# Designing a minibinder against a bacterial DUF1585 domain-containing protein

The target was a DUF1585 domain-containing protein from bacteria, with this sequence: MDDTELKGVEGLRDYLTQQRKDDFLRQFCKKLLGYALGREVQLSDKPLIDEMIQGLKENQYQVNDAIIRIVTSKQFRYIRGRDLIVQD

The starting design was an 89-residue minibinder: GDEEEAEELLKAARELLEAAQRIIKEMAEEFEEAAKDGEGVEEVKLLLKQAINNIDKVADLLAALAKRDPGLAEALRRRRRREEEEEEG

Here is the predicted structure of the unmutated complex.
Amino acid sequence: MDDTELKGVEGLRDYLTQQRKDDFLRQFCKKLLGYALGREVQLSDKPLIDEMIQGLKENQYQVNDAIIRIVTSKQFRYIRGRDLIVQD
Amino acid sequence: GDEEEAEELLKAARELLEAAQRIIKEMAEEFEEAAKDGEGVEEVKLLLKQAINNIDKVADLLAALAKRDPGLAEALRRRRRREEEEEEG
Repeated sequence: MDDTELKGVEGLRDYLTQQRKDDFLRQFCKKLLGYALGREVQLSDKPLIDEMIQGLKENQYQVNDAIIRIVTSKQFRYIRGRDLIVQD
Repeated sequence: GDEEEAEELLKAARELLEAAQRIIKEMAEEFEEAAKDGEGVEEVKLLLKQAINNIDKVADLLAALAKRDPGLAEALRRRRRREEEEEEG
């Protein structure tokens, strides 16, 4: 038996576990962003959501990293700007 | 002034982090029920909860960023105002 067979069994379990983590992270980022924006996430938010997920993975799942990405995003600031534009 | 804006941003950031913790708890329960196993979900939940324990350091960073960006400061204040109205309902 070679490394491919061992990697196959352990690799499948690791793959399924990683898929569950990715699903959890994506749903979390969507819920948090929607909460922060006060609206449902839209297709245009996907790049930010992907960055939040990647940032969590790279920064030991520190939620603070995701919070910073949200509050510095154009979506977070832009919604407020659109409300102000209607004033005139 | 600037110090009052920083305090309001820190309060808003803290509320966002507390909301994140609640969302994590609710989602972890949903995923555990669906998965029946939950090993990967529980690990992520624990790691995210540990990260939230450092909230004051992140709040200080958010306050510094908002001091240089008035639009960010106003966005966080609006989010807090909406949440207060929902709590009364």

Every structure and effect described here was computed rather than measured, with each outcome resting on how a predictive model rated the interface.

1. The first candidate combined A20L and A75Y, and it was a poorer predicted binder than the starting design. The binder's A20, in helix 1, had rested against the target's F28 and L32, while A75, in helix 4, had met the target's F76 and R80. With both enlarged, the model could not place the binder reliably. An alanine that already reaches the target may have little room to grow, but this pair could not show which position was responsible.

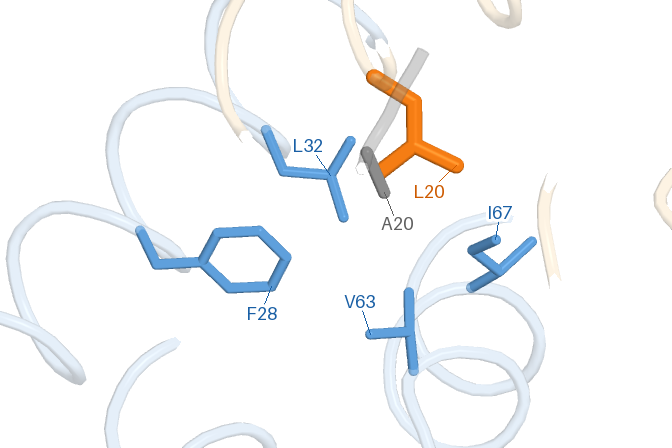
The A20L site near the target's F28, L32, V63 and I67, with the old side chain in gray, the new one in orange and target residues in blue. The close-ups each come from a single predicted structure, whose polar contacts are dashed; a bond that most other predictions lack is treated as absent in the text.

2. With A20M, I23E and E43Y together, predicted affinity decreased. The binder's I23 had lain across the target's F28, K31 and L32, beside A20, and E43 in helix 2 had formed a salt bridge with the target's K21. No dependable pose emerged for the new residues. Crowding at position 20, a charge against a greasy surface at 23 and the removal of an ion pair at 43 were all plausible costs.

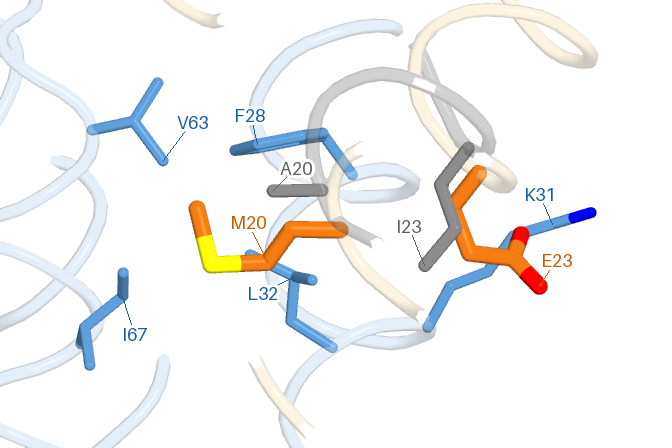
A20M and I23E, shown with the target's F28, K31, L32, V63 and I67.

3. G71E, in helix 4, left predicted affinity essentially unchanged and was not kept. The glycine had only grazed the target's R77 and R80, and although glutamate can pair with arginine, the new side chain found no consistent partner. Elsewhere, the binder's E43 settled against the target's K21, while V41 and L48 lost contact with the target's F24 and V63, respectively.

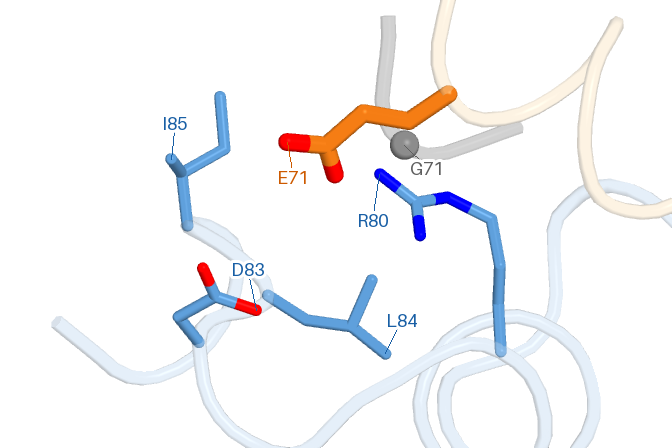
G71E and the target's R80, D83, L84 and I85.

4. The predicted effect of M27Y was negative. In helix 1, the methionine had nestled among the target's F24, Q27, F28 and K31, whereas the tyrosine version had no well-defined position on the target. Methionine is flexible and can bend around aromatic neighbors. A rigid ring with a polar tip probably suited that space less well.

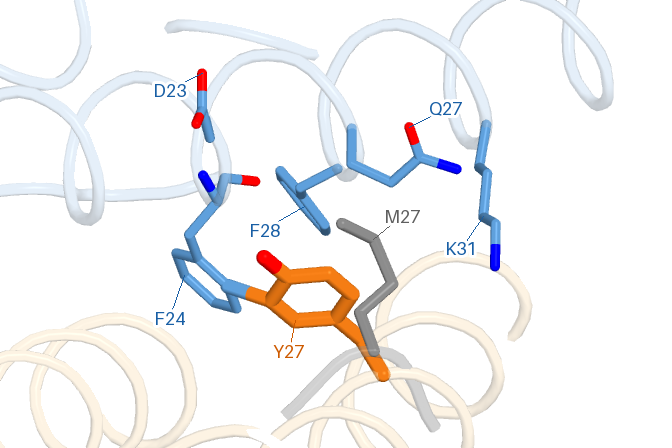
M27Y among the target's D23, F24, Q27, F28 and K31.

5. Tried alone, A20L was inferior by the score, so the starting design remained the running best. The alanine's fit against the target's F28 and L32 again gave way to an uncertain pose, this time with no second mutation to share the blame. Leucine is chemically compatible with those residues, which suggested that the problem was size. The earlier methionine result fitted that reading too.

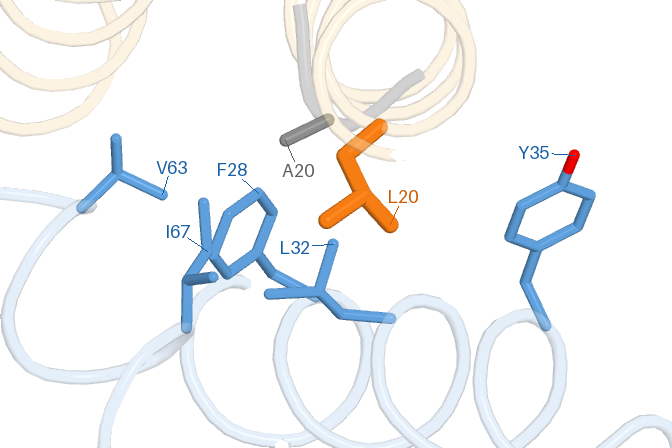
A20L beside the target's F28, L32, Y35, V63 and I67.

6. Pairing E8R with V44L produced a better predicted binder, which became the running best. In helix 1, E8 had made no lasting contact, but arginine reached the target's L84. In helix 2, leucine kept the valine's partners, the target's K21 and F24, and its extra length may have filled that space better. The pose also shifted. The binder's L48 exchanged the target's V63 for F24, L61 gained the target's N64, and L62 and L72 both left the target's V71. With so much rearranged, neither mutation could be credited alone.

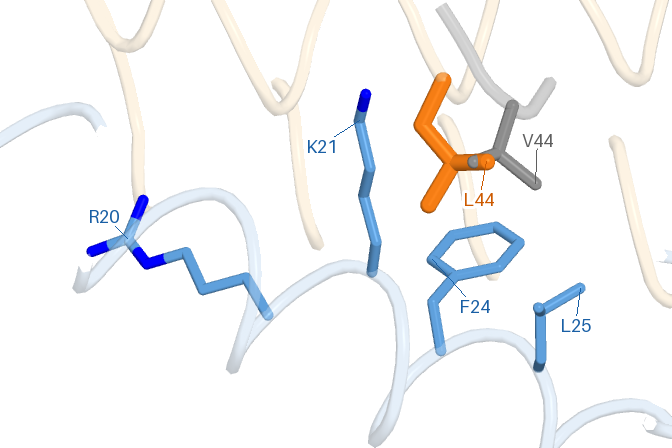
V44L with the target's R20, K21, F24 and L25.

7. The next candidate carried E5V, A12W and M27W, all in helix 1, and was a poorer predicted binder than the running best. E5 had lacked a regular partner, A12 had just brushed the target's F76, and M27 had sat among the target's F24, Q27, F28 and K31. The mutant's placement was unreliable. A second aromatic residue faring badly at position 27 was consistent with a preference for a slimmer chain, though the other two mutations could also have contributed.

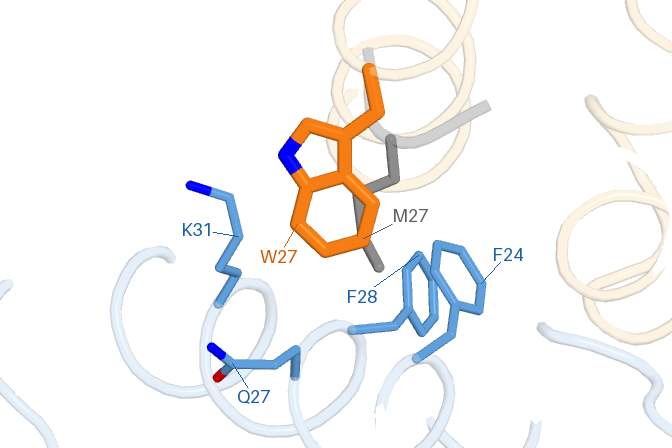
M27W and the target's F24, Q27, F28 and K31.

8. Predicted affinity decreased sharply with R8K, L9M and I23S, another set in helix 1. Beforehand, R8 had touched the target's L84, L9 had skimmed its F76, and I23 had covered its F28, K31 and L32. Afterward, the model settled on no trustworthy arrangement. The first two mutations were conservative, so the natural suspect was serine, which is too small and polar to replace isoleucine's hydrophobic surface. That mutation was not tested alone.

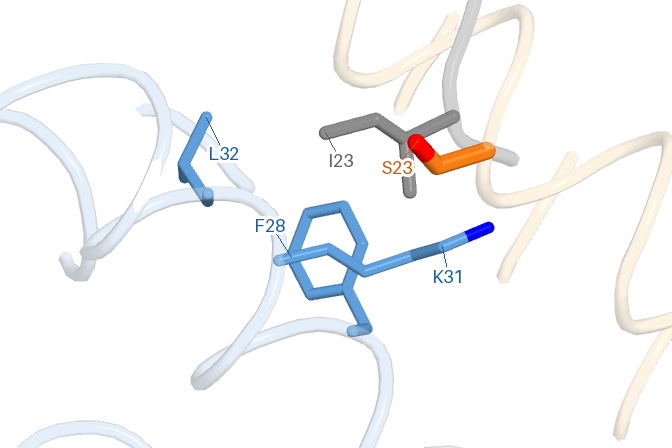
I23S facing the target's F28, K31 and L32.

9. L16W with K57Q had a strongly negative predicted effect. The binder's L16, in helix 1, had fitted against the target's Y35, A36 and I67, and K57, in helix 3, had made a backbone hydrogen bond with the target's N64. The new complex was too uncertain for its contacts to be read. Tryptophan may have overfilled the leucine's space, although an effect of the glutamine could not be excluded.

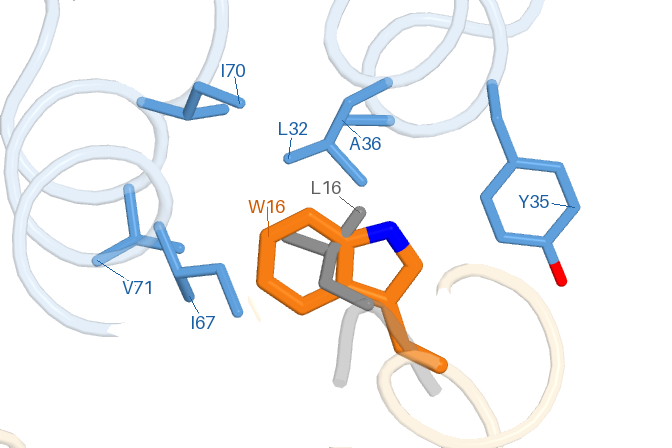
L16W amid the target's L32, Y35, A36, I67, I70 and V71.

10. K57L and D60N, both in helix 3, gave a candidate that was superior by the score, and both were carried forward. At position 57, the backbone hydrogen bond with the target's N64 was replaced by leucine lying against the same residue. D60 had made only slight contact with N64, and asparagine lightly touched both N64 and the target's I68. The binder's L61 lost its contact with N64. Uncharged side chains may suit this neutral patch better, but the two contributions could not be separated.

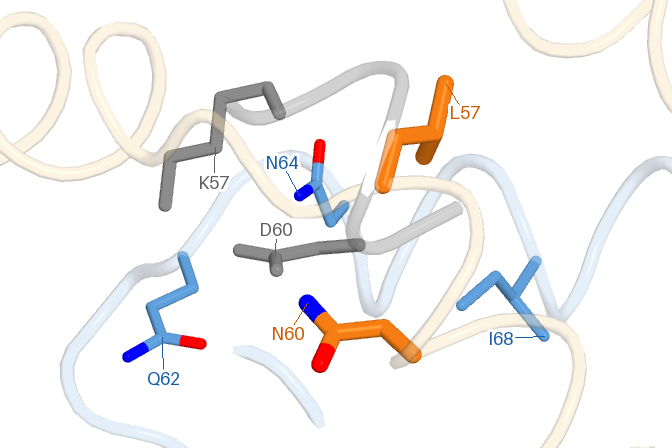
K57L and D60N near the target's Q62, N64 and I68.

11. The single mutation L44K made a far poorer predicted binder. The leucine in helix 2 had leaned on the target's K21 and F24, and with lysine there the model could no longer position the binder with confidence. The likely reason was that it put a positive charge beside the target's own lysine while taking hydrophobic cover from the phenylalanine. Valine and leucine, both nonpolar, had each supported a defined interface.

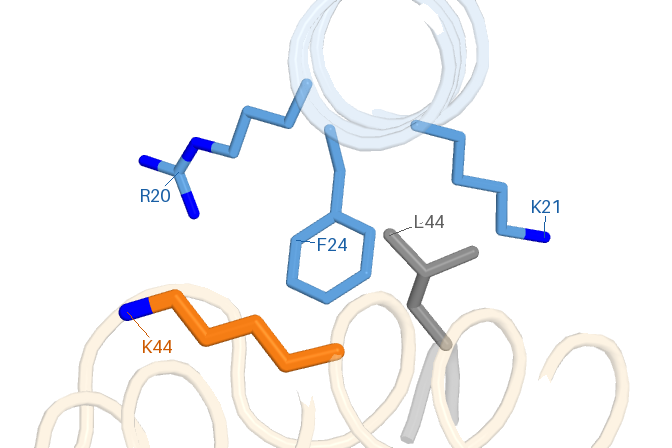
L44K, with the variant laid onto the earlier design's pose, beside the target's R20, K21 and F24.

12. With A28G, K36E and A51G, predicted affinity increased greatly, and this candidate took over as the running best. Position 28, in helix 1, stayed in faint contact with the target's F24. In the following loop, K36 had had no stable partner, while glutamate came just within reach of the target's R20, a better match in charge. At the end of helix 2, A51 had skirted the target's Q60 through V63, and glycine skirted Y61 through N64. The clearer changes lay elsewhere: the binder's D37 gained a backbone hydrogen bond with the target's R20, V41 gained the target's R20 and F24, and A20 lost the target's L32. Removing two methyl groups and a positive charge may have let the binder settle closer, though no one mutation was shown to be the cause.

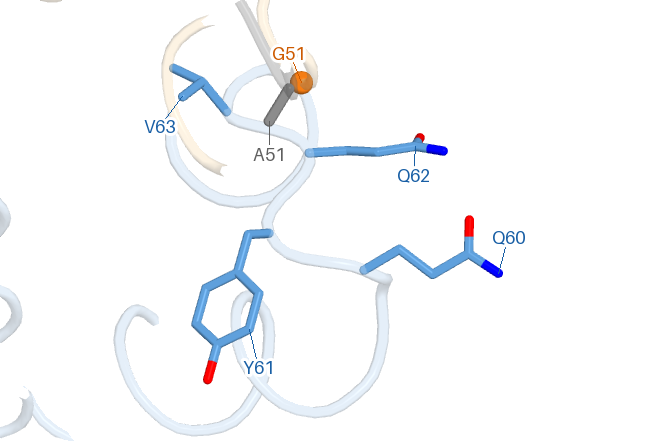
A51G alongside the target's Q60, Y61, Q62 and V63.

13. The predicted effect of D56A, in helix 3, was positive, and the mutation was kept. Aspartate and alanine both made only marginal contact with the target's N64, so the local contacts did not explain the gain. Farther away, the binder's L48 now reached the target's F28. Alanine favors a helix more than aspartate does and carries no charge, and either property might have helped the binder seat itself.

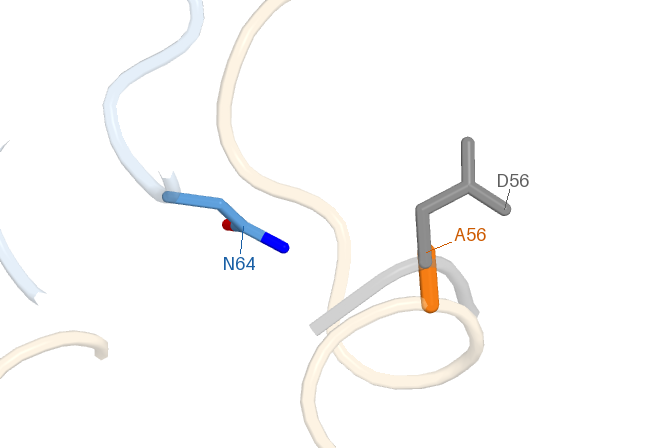
D56A and the target's N64.

14. A candidate with E15R, A73G and G89Q was level with the running best by the score and was set aside. Position 15, in helix 1, only grazed the target's Y35 with either charge. Position 73, in helix 4, and position 89, at the chain's end, had no persistent contacts before or after. A salt bridge between the binder's E30 and the target's K31 disappeared, which suggested that it was not essential.

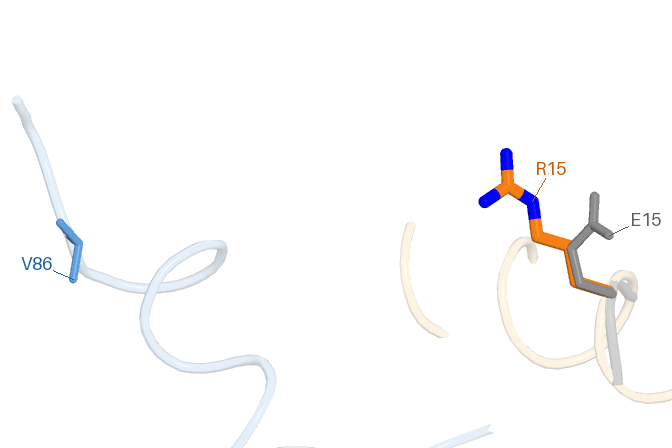
E15R with the target's V86.

15. R8Y, L17F and I52W together were far inferior by the score. By this stage R8 had no regular contact, and tyrosine in its place met the target's F76 and R80. In helix 1, phenylalanine kept L17's contact with the target's I67. In the loop after helix 2, however, I52 had rested on the target's V63, whereas tryptophan merely brushed its N64. The binder's L57 gained the target's I67, but three interactions vanished: E30's salt bridge with the target's K31, L48's contact with the target's F28, and a backbone-to-backbone hydrogen bond between G51 and the target's V63. The added bulk, perhaps at position 52, may have pushed the binder out of a close fit.

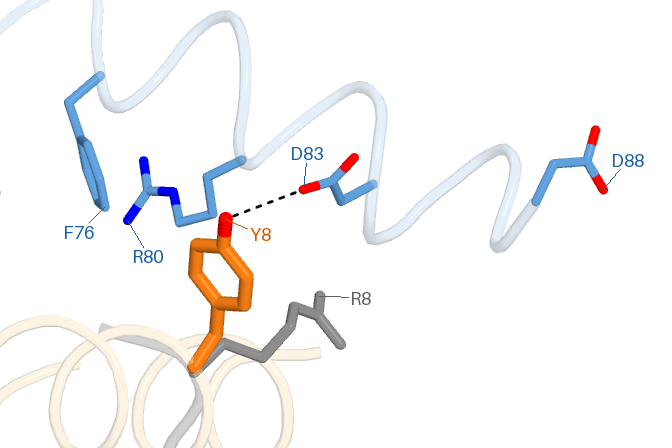
R8Y near the target's F76, R80, D83 and D88.

16. A35G and D69E, both in loops, had a neutral predicted effect and were not adopted. Position 35 remained at the fringe of the target's R20, and glutamate at 69 preserved the aspartate's salt bridge with the target's R77. Either length of acidic side chain appeared able to serve there.

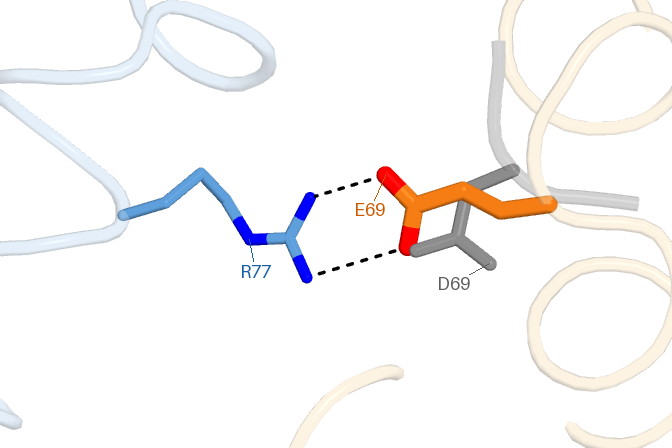
D69E and the target's R77.

The best design overall was candidate 13, which carried E8R, A28G, K36E, V44L, A51G, D56A, K57L and D60N. It was a far better predicted binder than the starting design, with a confidently modelled interface and this sequence: GDEEEAERLLKAARELLEAAQRIIKEMGEEFEEAAEDGEGVEELKLLLKQGINNIALVANLLAALAKRDPGLAEALRRRRRREEEEEEG

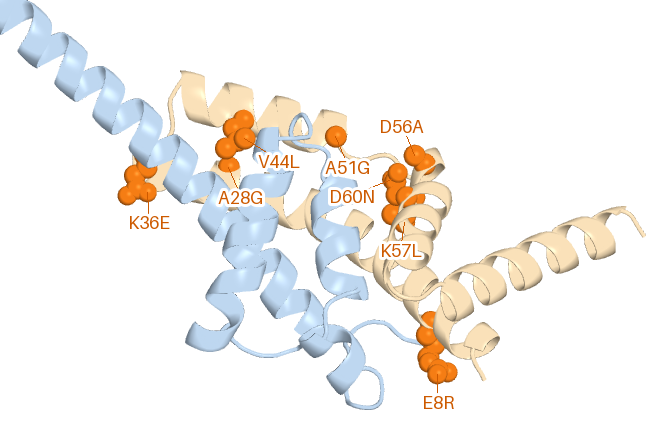
The whole final complex, with the target in pale blue, the binder in pale orange and the side chains that differ from the start as orange spheres.

For this target, the predictions favored a closely fitted hydrophobic core. In the binder's helix 1, L16, L17, A20, I23, I24, M27 and F31 covered a surface built around the target's F24, F28, L32, Y35 and I67. Single mutations supported a small residue at position 20 and flexible methionine over tyrosine at 27. Combined mutations suggested, less firmly, keeping medium aliphatic side chains at 16 and 23. In helix 2, V41, L44, L47 and L48 extended the core across the target's F24 and Y61, and position 44 needed a nonpolar side chain.

Around that core, the predictions favored compact, uncharged residues near the target's V63 and N64. The binder's G51 hydrogen-bonded to the backbone of V63 and I52 lay against that residue, while A56 replaced an acid and N60 hydrogen-bonded to N64. Acidic residues suited the rim, where the binder's E5 and D69 paired with the target's R77 and E30 with its K31, although G71E showed that an extra acid did not necessarily help. The changes to avoid were bulky aromatics in already snug positions, larger side chains at 20, and charged or small polar residues in the hydrophobic core.